Fitting a nanobody to a GyrI-like domain-containing protein from Eubacteriales

The chemical problem at this site on the GyrI-like protein was that greasy leucine, valine and proline side chains lay among charged residues and exposed backbone. A binder had to cover the nonpolar surface without stripping water from polar groups and leaving them unpaired. Every structure and binding verdict here came from computation, and none was measured.

Target sequence: MKLIELPALPIAFLRRTGPYGPENRALVERLKRLARDADLLDAGSVIFCAAWDDPACTPPEACRYDACLVLRLAARLPDTRSGYLPDGRYVCFTVPHTPEALSEIYGTAVRTVGCCGLSADPSRPMLEAYPLSLVQRGRCQFYVPVL

Starting nanobody: QVQLQESGGGLVMTGGSLRLSCAVSGRTDSLYLMAWFRQAPGKEREFVSGMTLSGGRTYSADSVKDRFTISRDKTKNTVYLQMNSLKPEDTAVYYCAAYDPSSFFGFKDASSVSYWGQGTQVTVSS

The predicted pose of the binder on its target:
């Protein structure tokens, strides 16, 4: 794991509200389709997913999830919202790109960060990061916002 | 491949100003952010100021945030560092830095930089 500071990366995104699960994956596939159709999906592309709510503390129907494409050089993506990833300090974990590895890191990451003397920041989302070049090597990243 | 070429360094008196330029060329379509770092003798490179290439969000180290301004001329593919109210402790080699998606996006850490320029010396005299 590594402590890093993220800039406020510009994004095009789709949001859904509802139980975290298969519909979140469908949201990501919809974003990828929009990006592909706009010729904005290539080996240098990065997709983030922002999980804004903790399912243990938030009713499932109220949980917010964003599928985000990082925008480069004057790019726009039709039929999406525009915004910025929350900047600040995060702890980054690199994990296998599998449902099992993501489920495990979601369940353990806050405790692991706490064992290193850092505190999670509940005002910012957990981030899954899918740089397409990293995904081609079977890996992805998980970011815990920290104070 | 990305190439960065700095210019604008030199000798200036305390309280003076300089404007550094960084010309960017090559395969720039995957870059997300550009920054300036500096290295004083015997010290590690440290972050000075940076900006996102889309949206134009800027960041500066606390030691320079009221005196240095990063900016970009999109038409010339050039990034600038305007340095005002210069102090002797600003004396350093200044490096242009660029970031692509092969990094962790940890932009203030020199190890996250994808491409470096060769540097330009800034010397601030009393």
């Amino acid at each position: 794991m590594k402590l890093i500071e993220l800039p406020a990366l510009p994004i095009a995104f789709l949001r859904r509200t509802g139980p975290y699960g298969p519909e979140n994956r469908a949201l990501v596939e919809r974003l990828k389709r929009l990006a592909r159709d706009a010729d904005l999906l290539d080996a240098g592309s990065v997709i983030f997913c922002a999980a804004w709510d903790d399912p243990a503390c938030t009713p499932p129907e109220a949980c917010r999830y964003d599928a985000c494409l990082v925008l480069r050089l004057a790019a726009r993506l039709p039929d999406t919202r525009s915004g910025y990833l929350p900047d600040g300090r995060y702890v980054c974990f690199t994990v296998p790109h599998t449902p099992e590895a993501l489920s495990e890191i979601y369940g353990t990451a806050v405790r692991t960060v706490g064992c290193c003397g850092l505190s999670a920041d509940p005002s910012r989302p957990m981030l899954e990061a899918y740089p397409l070049s990293l995904v081609q090597r079977g890996r992805c990243q998980f970011y815990v916002p920290v104070l | 491949q990305v190439q960065l070429q700095e210019s604008g360094g030199g000798l200036v008196m305390t309280g003076g100003s300089l404007r550094l330029s960084c010309a960017v060329s090559g395969r720039t379509d995957s870059l997300y952010l550009m920054a300036w770092f500096r290295q004083a003798p015997g010290k590690e490179r440290e972050f000075v100021s940076g900006m996102t290439l889309s949206g134009g969000r800027t960041y500066s180290a606390d030691s320079v945030k009221d005196r240095f301004t990063i900016s970009r001329d999109k038409t010339k593919n050039t990034v600038y560092l305007q340095m005002n109210s210069l102090k002797p402790e600003d004396t350093a080699v200044y490096y242009c830095a660029a970031y692509d998606p092969s990094s962790f996006f940890g932009f203030k850490d020199a190890s996250s930089v994808s491409y470096w320029g060769q540097g330009t010396q800034v010397t601030v005299s009393s």

Numbering is sequential along each chain and follows no antibody scheme. All substitutions were in the nanobody, and each step was compared with the baseline, meaning the best design up to that point.

Step 1, Phe105 to Ser in CDR3, left predicted affinity about as it was, so Phe stayed. The ring had rested on the target's Leu6, Val46 and Phe48, whereas serine met the target's Ile4. Giving up that much nonpolar surface usually costs something, and the contacts did not explain why it was tolerated.

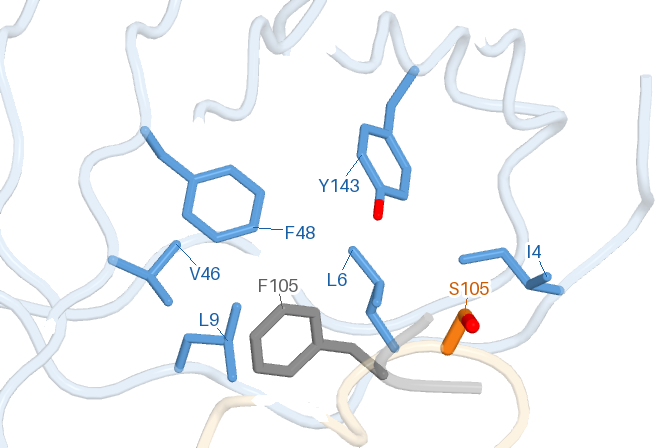
Phe105 to Ser, with the old side chain gray, the new one orange, and target residues including Ile4, Leu6, Val46 and Phe48 blue. Dashes in these pictures mark polar contacts in a single prediction; a bond that most other predictions lack is treated as absent in the text.

When step 2 introduced Leu53 to Gln in CDR2 and Asp109 to Ser in CDR3, the predicted verdict for binding was severe impairment. The original residues had only grazed the target's Leu73 and Lys2, respectively. The variant could not be placed reliably, and such light contacts offered little explanation.

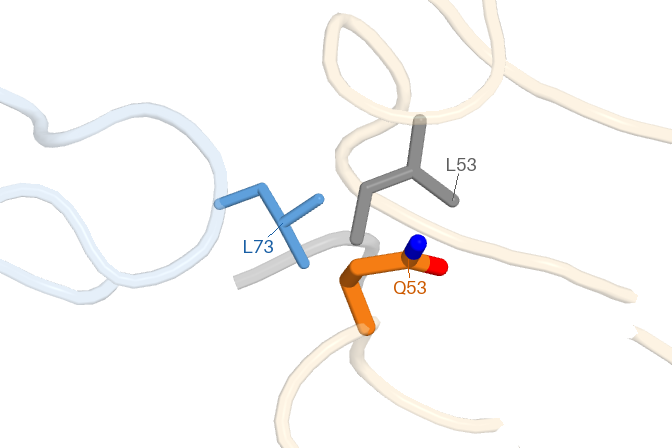
Leu53 to Gln beside the target's Leu73.

In step 3, modelling suggested that Thr52 to Ser, Tyr59 to Met and Gly106 to Ala loosened binding greatly. In CDR2, Tyr59 had lain against the target's Pro7 and Asp87, hydrogen bonding to Asp87 and the Ala8 backbone. Methionine, lacking the hydroxyl, only leaned on the target's Glu5. The binder's Ser52 remained a marginal contact, and its Ala106 reached the target's Ile4. Losing the tyrosine's bonds was a plausible cause, though not an isolated one.

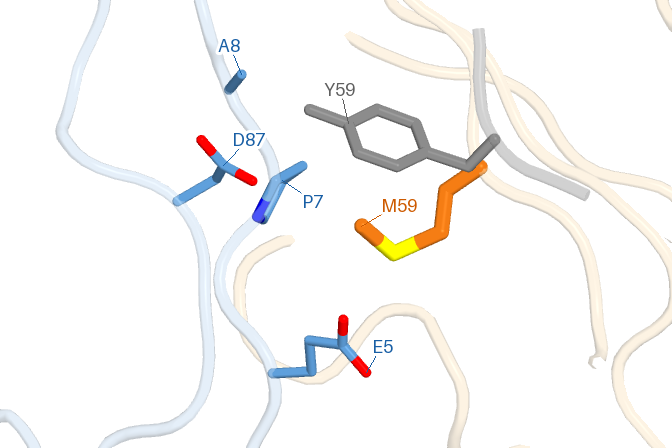
Tyr59 to Met with the target's Glu5, Pro7, Ala8 and Asp87.

Step 4 combined Asp29 to Met, Pro101 to Asp and Phe107 to Tyr, and sharply weakened predicted affinity. In CDR3, Pro101 had sat against the target's Gly44, and Phe107 along its Glu5, Leu6 and Pro7. Asp29 in CDR1 had just brushed the target's Arg72 and Leu73. No trustworthy pose emerged. Replacing a rigid proline with a charge may have unsettled CDR3, but any of the substitutions could have contributed.

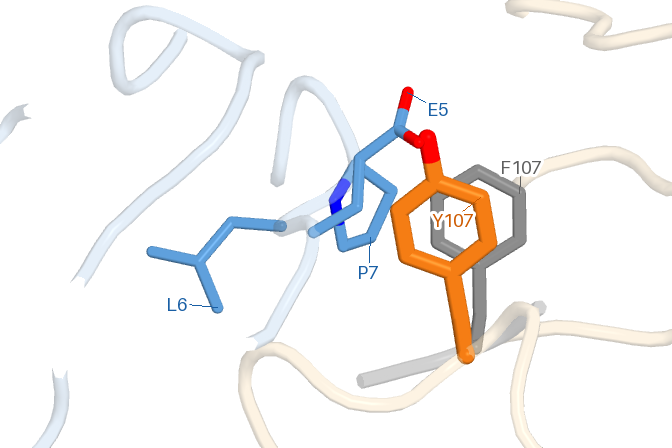
Phe107 to Tyr, with the variant laid onto the earlier design's pose, near the target's Glu5, Leu6 and Pro7.

With Phe105 to Trp, Phe107 to Trp and Asp109 to Glu in step 5, the computed verdict for binding was impairment. The binder's Trp105 kept the target's Leu6 but traded Val46 and Phe48 for Pro131, Gln141 and Tyr143. Its Trp107 retained only the target's Pro7, and its Glu109 found no lasting partner. Two bulky indoles so close together may have been hard to seat.

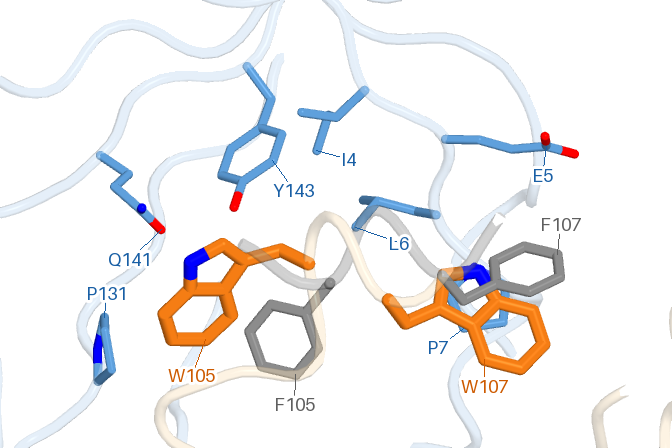
Phe105 to Trp and Phe107 to Trp among the target's Leu6, Pro7, Pro131, Gln141 and Tyr143.

The modelled complex for step 6 suggested that Thr52 to Ile in CDR2 tightened binding, and this became the baseline. Threonine had hardly reached the target's Pro7, Ala8 and Pro10, while isoleucine settled against them. The binder's Pro101 also picked up the target's Arg72. Proline and alanine side chains offer nothing to a hydroxyl, so a larger, wholly nonpolar residue probably suited this loop better.

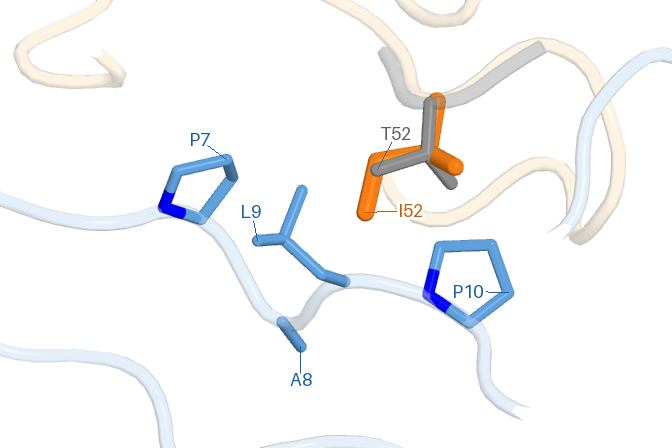
Thr52 to Ile beside the target's Pro7, Ala8, Leu9 and Pro10.

Step 7, Asp29 to Ser, Leu31 to Ile and Gly106 to Val, greatly weakened predicted affinity. Both CDR1 residues had skimmed the target's Arg72 and Leu73, and Gly106 in CDR3 its Ile4 and Glu5. The variant had no dependable placement. Glycine allows backbone shapes that branched valine resists, so loop strain was one possibility.

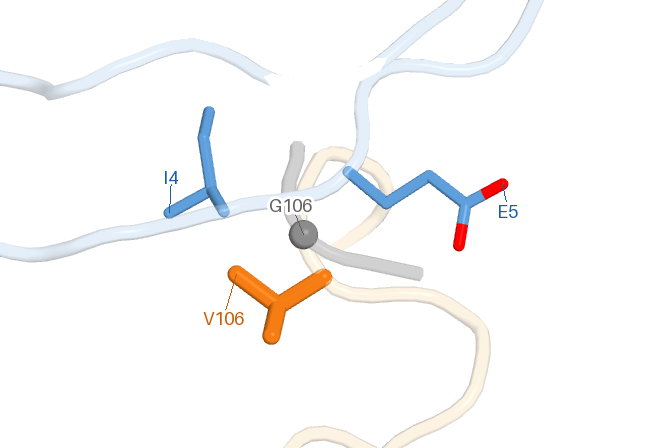
Gly106 to Val near the target's Ile4 and Glu5.

When Tyr32 to Phe was introduced in CDR1 at step 8, binding was predicted to suffer. In this comparison tyrosine was modelled against the target's Leu9, and phenylalanine touched both Leu9 and Pro10, which did not explain the loss. However, only the hydroxyl had been removed, and in the starting complex Tyr32 had hydrogen bonded to the target's Gly44 backbone, hinting at a polar role.

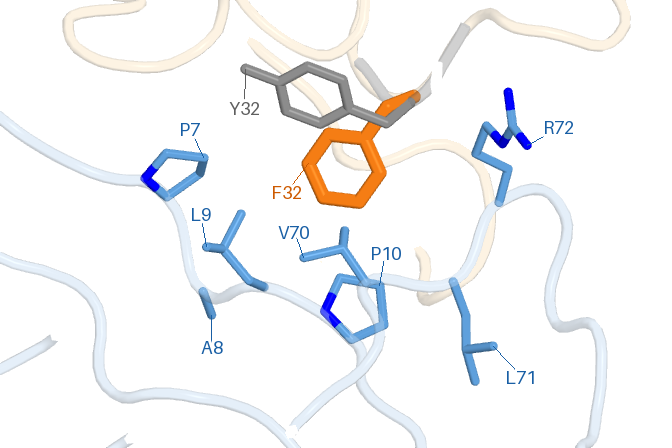
Tyr32 to Phe with the target's Leu9, Pro10, Val70 and Arg72.

For step 9, the model indicated that Ile52 to Thr, Gly55 to Ser and Ser102 to Asn loosened binding considerably. Restoring threonine gave up the close fit on the target's Pro7, Ala8 and Pro10. The binder's Ser55 gained the target's Tyr84, while its Asn102 made only glancing contacts. Undoing step 6 probably accounted for part of the drop.

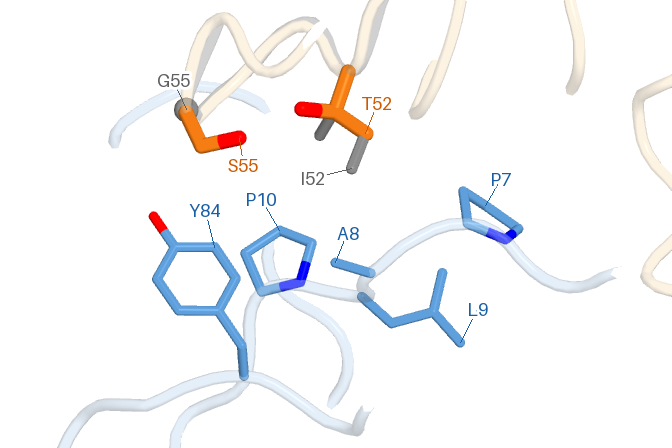
Ile52 to Thr and Gly55 to Ser with the target's Pro7, Ala8, Pro10 and Tyr84.

Step 10 brought Ser54 to Thr, Phe105 to Leu and Phe107 to Pro, and predicted affinity fell steeply. The binder's Ser54 had been peripheral, but its two rings had covered the target's Glu5, Leu6, Pro7, Leu9, Val46 and Phe48. The new arrangement was too uncertain to read. Proline removes a backbone NH as well as the aromatic surface, which may be a poor fit beside a target strand.

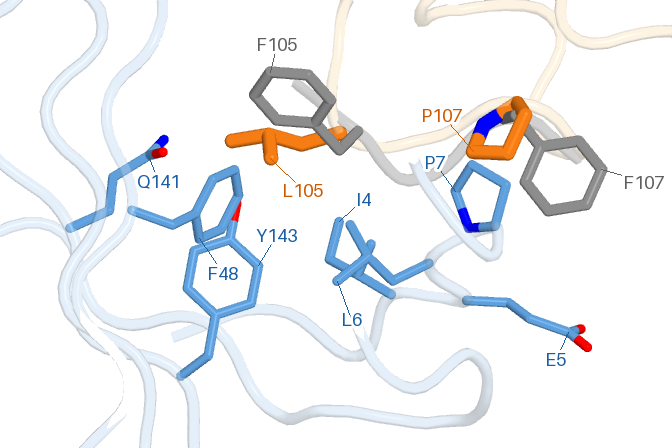
Phe105 to Leu and Phe107 to Pro near the target's Glu5, Leu6, Pro7 and Phe48.

Once step 11 introduced Tyr59 to Lys, Phe105 to Ile and Asp109 to Asn, the predicted verdict was much poorer binding. The binder's Lys59 formed a salt bridge with the target's Glu5, but the tyrosine's hydrogen bonds to Ala8 and Asp87 were gone. At binder position 109, a salt bridge with the target's Lys2 gave way to a hydrogen bond with its Leu3 backbone. Ile105 lay against the target's Ile4, Leu6, Phe48 and Tyr143. The new polar pairings apparently did not repay the old, though the blame could not be divided.

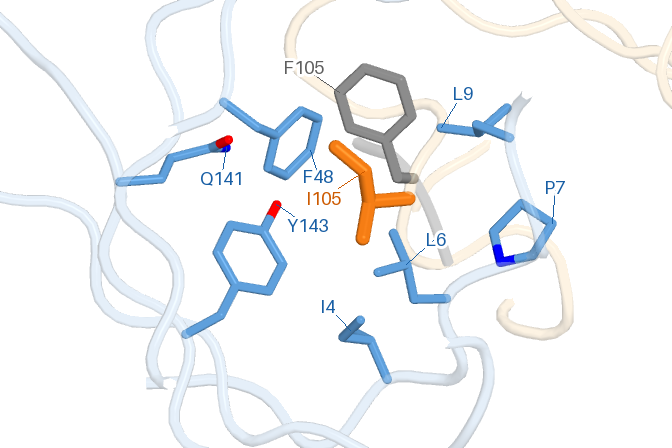
Phe105 to Ile among the target's Ile4, Leu6, Phe48 and Tyr143.

In step 12, modelling suggested that Phe105 to Ile and Phe107 to Trp tightened binding, and both were carried forward. Isoleucine kept the target's Leu6 and Phe48, exchanging Leu9 and Val46 for Tyr143. Tryptophan stayed on the target's Pro7 and replaced packing against Glu5 and Leu6 with a hydrogen bond to the Glu5 backbone. Meanwhile, the binder's Tyr32 gained hydrogen bonds to the target's backbone at Gly44 and Val46. Each substitution had appeared in a losing combination, so context mattered. Perhaps compact isoleucine left room for the nearby indole.

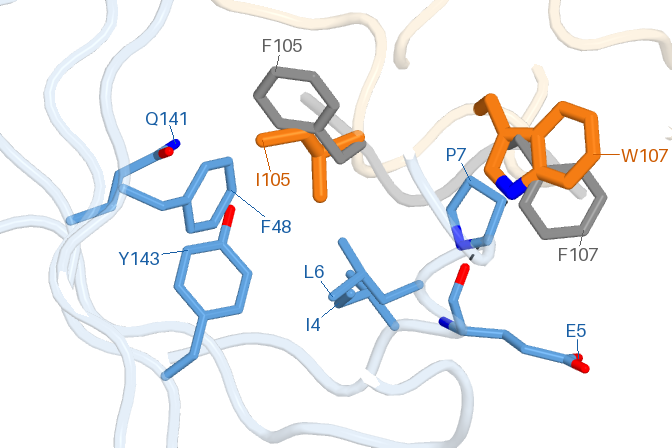
Phe105 to Ile and Phe107 to Trp with the target's Glu5, Leu6, Pro7, Phe48 and Tyr143.

Step 13, Ile105 to Leu, Trp107 to Phe and Ser112 to Thr, weakened predicted affinity severely. Leucine let go of the target's Leu6 and Phe48 and scarcely reached Tyr143. Phenylalanine still bonded to the target's Glu5, through its own backbone, and threonine had no stable contact. The binder's Tyr32 lost its bonds to the target backbone. Since leucine and isoleucine are isomers, branching may have mattered, although it was not tested alone.

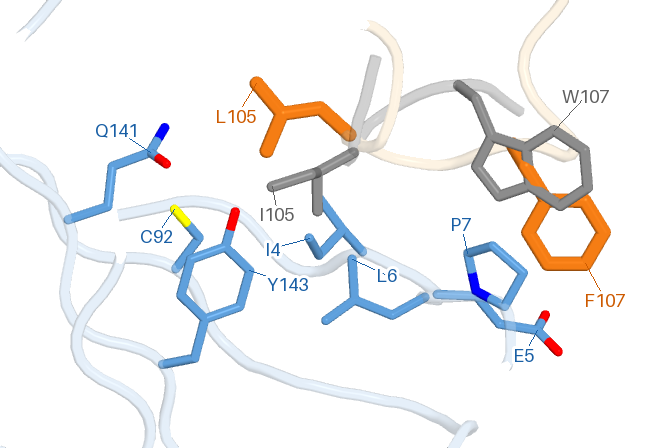
Ile105 to Leu and Trp107 to Phe with the target's Glu5, Leu6, Pro7 and Tyr143.

With Tyr32 to Leu and Lys108 to Ile in step 14, the computed verdict for binding was a large impairment. Leucine touched the target's Leu9, Pro10 and Val70 but could not reproduce tyrosine's hydrogen bonds to Gly44, Val46 and Arg72. In CDR3, Ile108 still touched the target's Glu5 but without the salt bridge, and the pose shifted. Both substitutions put hydrocarbon where polar partners had been, a likely source of the penalty.

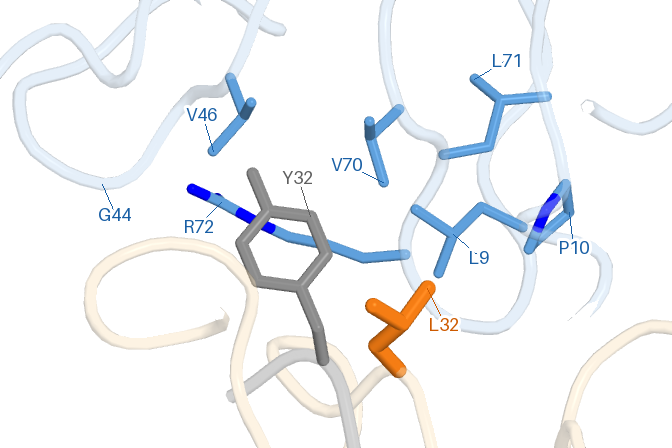
Tyr32 to Leu among the target's Leu9, Pro10, Gly44, Val46, Val70 and Arg72.

The step 15 model suggested that Ser54 to Ala, Gly55 to Ser and Ser102 to Ala tightened binding, and all three entered the baseline. Ser54 in CDR2 had engaged only the target's Arg72. Alanine nestled against Leu71, Arg72 and Leu73 of that loop, with a backbone-to-backbone hydrogen bond to Arg72. The binder's Ser55 and Ala102 made faint contacts, and its Ile105 added the target's Ile4. The closer fit at position 54 was the most visible explanation, but the credit belonged to the group.

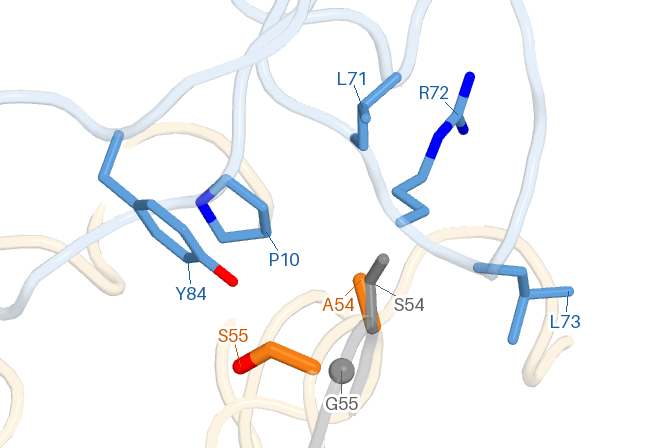
Ser54 to Ala and Gly55 to Ser beside the target's Pro10, Leu71, Arg72, Leu73 and Tyr84.

Step 16 paired Tyr32 to Gln with Ser111 to Asn and greatly reduced predicted affinity. Glutamine touched the target's Leu9 and Arg72 and bonded to its Leu71 backbone, abandoning Gly44, Val46 and Val70. Binder position 111 had no persistent contact before or after. That pointed to the missing tyrosine and suggested that polarity alone could not replace it.

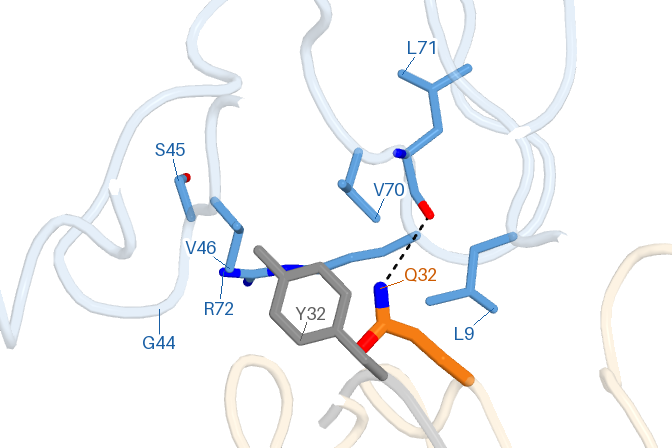
Tyr32 to Gln with the target's Leu9, Gly44, Val46, Leu71 and Arg72.

When step 17 introduced Ala54 to Ser and Ile105 to Trp, binding was predicted to be far weaker. Serine rested only on the target's Arg72 and bonded to its Leu71 backbone. Tryptophan spread across the target's Leu6, Val46, Phe48, Pro131, Gln141 and Tyr143, even hydrogen bonding to Tyr143, but the binder's Trp107 lost its bond to the target's Glu5. As in step 5, the extra bulk may have disturbed a neighbour.

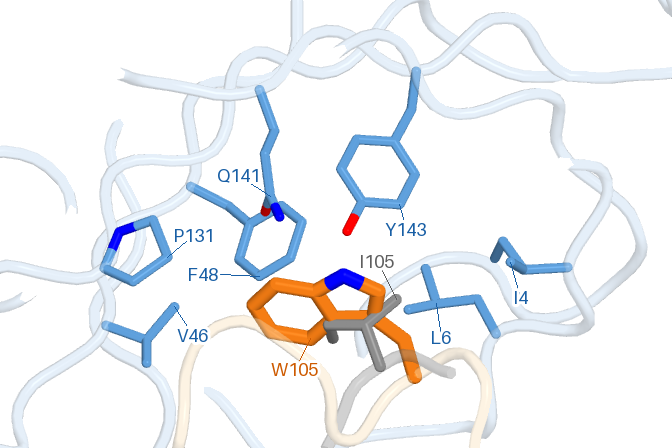
Ile105 to Trp among the target's Leu6, Val46, Phe48, Pro131, Gln141 and Tyr143.

The best design overall was therefore the one from step 15, carrying Thr52 to Ile, Ser54 to Ala, Gly55 to Ser, Ser102 to Ala, Phe105 to Ile and Phe107 to Trp. Its predicted binding was far better than that of the starting nanobody, and its interface was modelled with confidence.

Final nanobody: QVQLQESGGGLVMTGGSLRLSCAVSGRTDSLYLMAWFRQAPGKEREFVSGMILASGRTYSADSVKDRFTISRDKTKNTVYLQMNSLKPEDTAVYYCAAYDPASFIGWKDASSVSYWGQGTQVTVSS

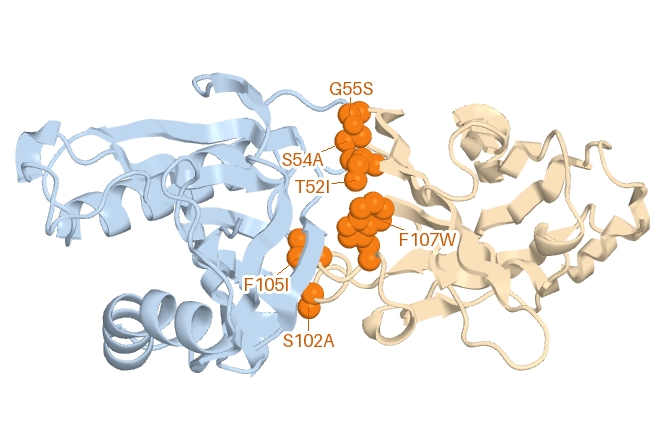
The whole final complex, with the target pale blue, the binder pale orange and side chains that differ from the start as orange spheres.

For this target, the predictions favored closely fitting nonpolar residues combined with hydrogen bonds to its backbone. The clearest evidence, from single substitutions, supported the binder's Ile52 against the target's Pro7 and Pro10, and the binder's Tyr32, which supplied both a ring and a hydroxyl near the target's Gly44 and Val46. In combination, the predictions also favored a small Ala54 against the target's Leu71 to Leu73 loop, a compact Ile105 on its Leu6, Phe48 and Tyr143 patch, and Trp107 beside its Glu5 backbone and Pro7. The binder's Tyr59, Pro101, Gly106 and positively charged Lys108 looked worth keeping, although they were only ever replaced alongside other residues. The predictions argued against replacing Tyr32, placing Leu or Trp at binder position 105, and trading established hydrogen bonds or salt bridges for more greasy contact.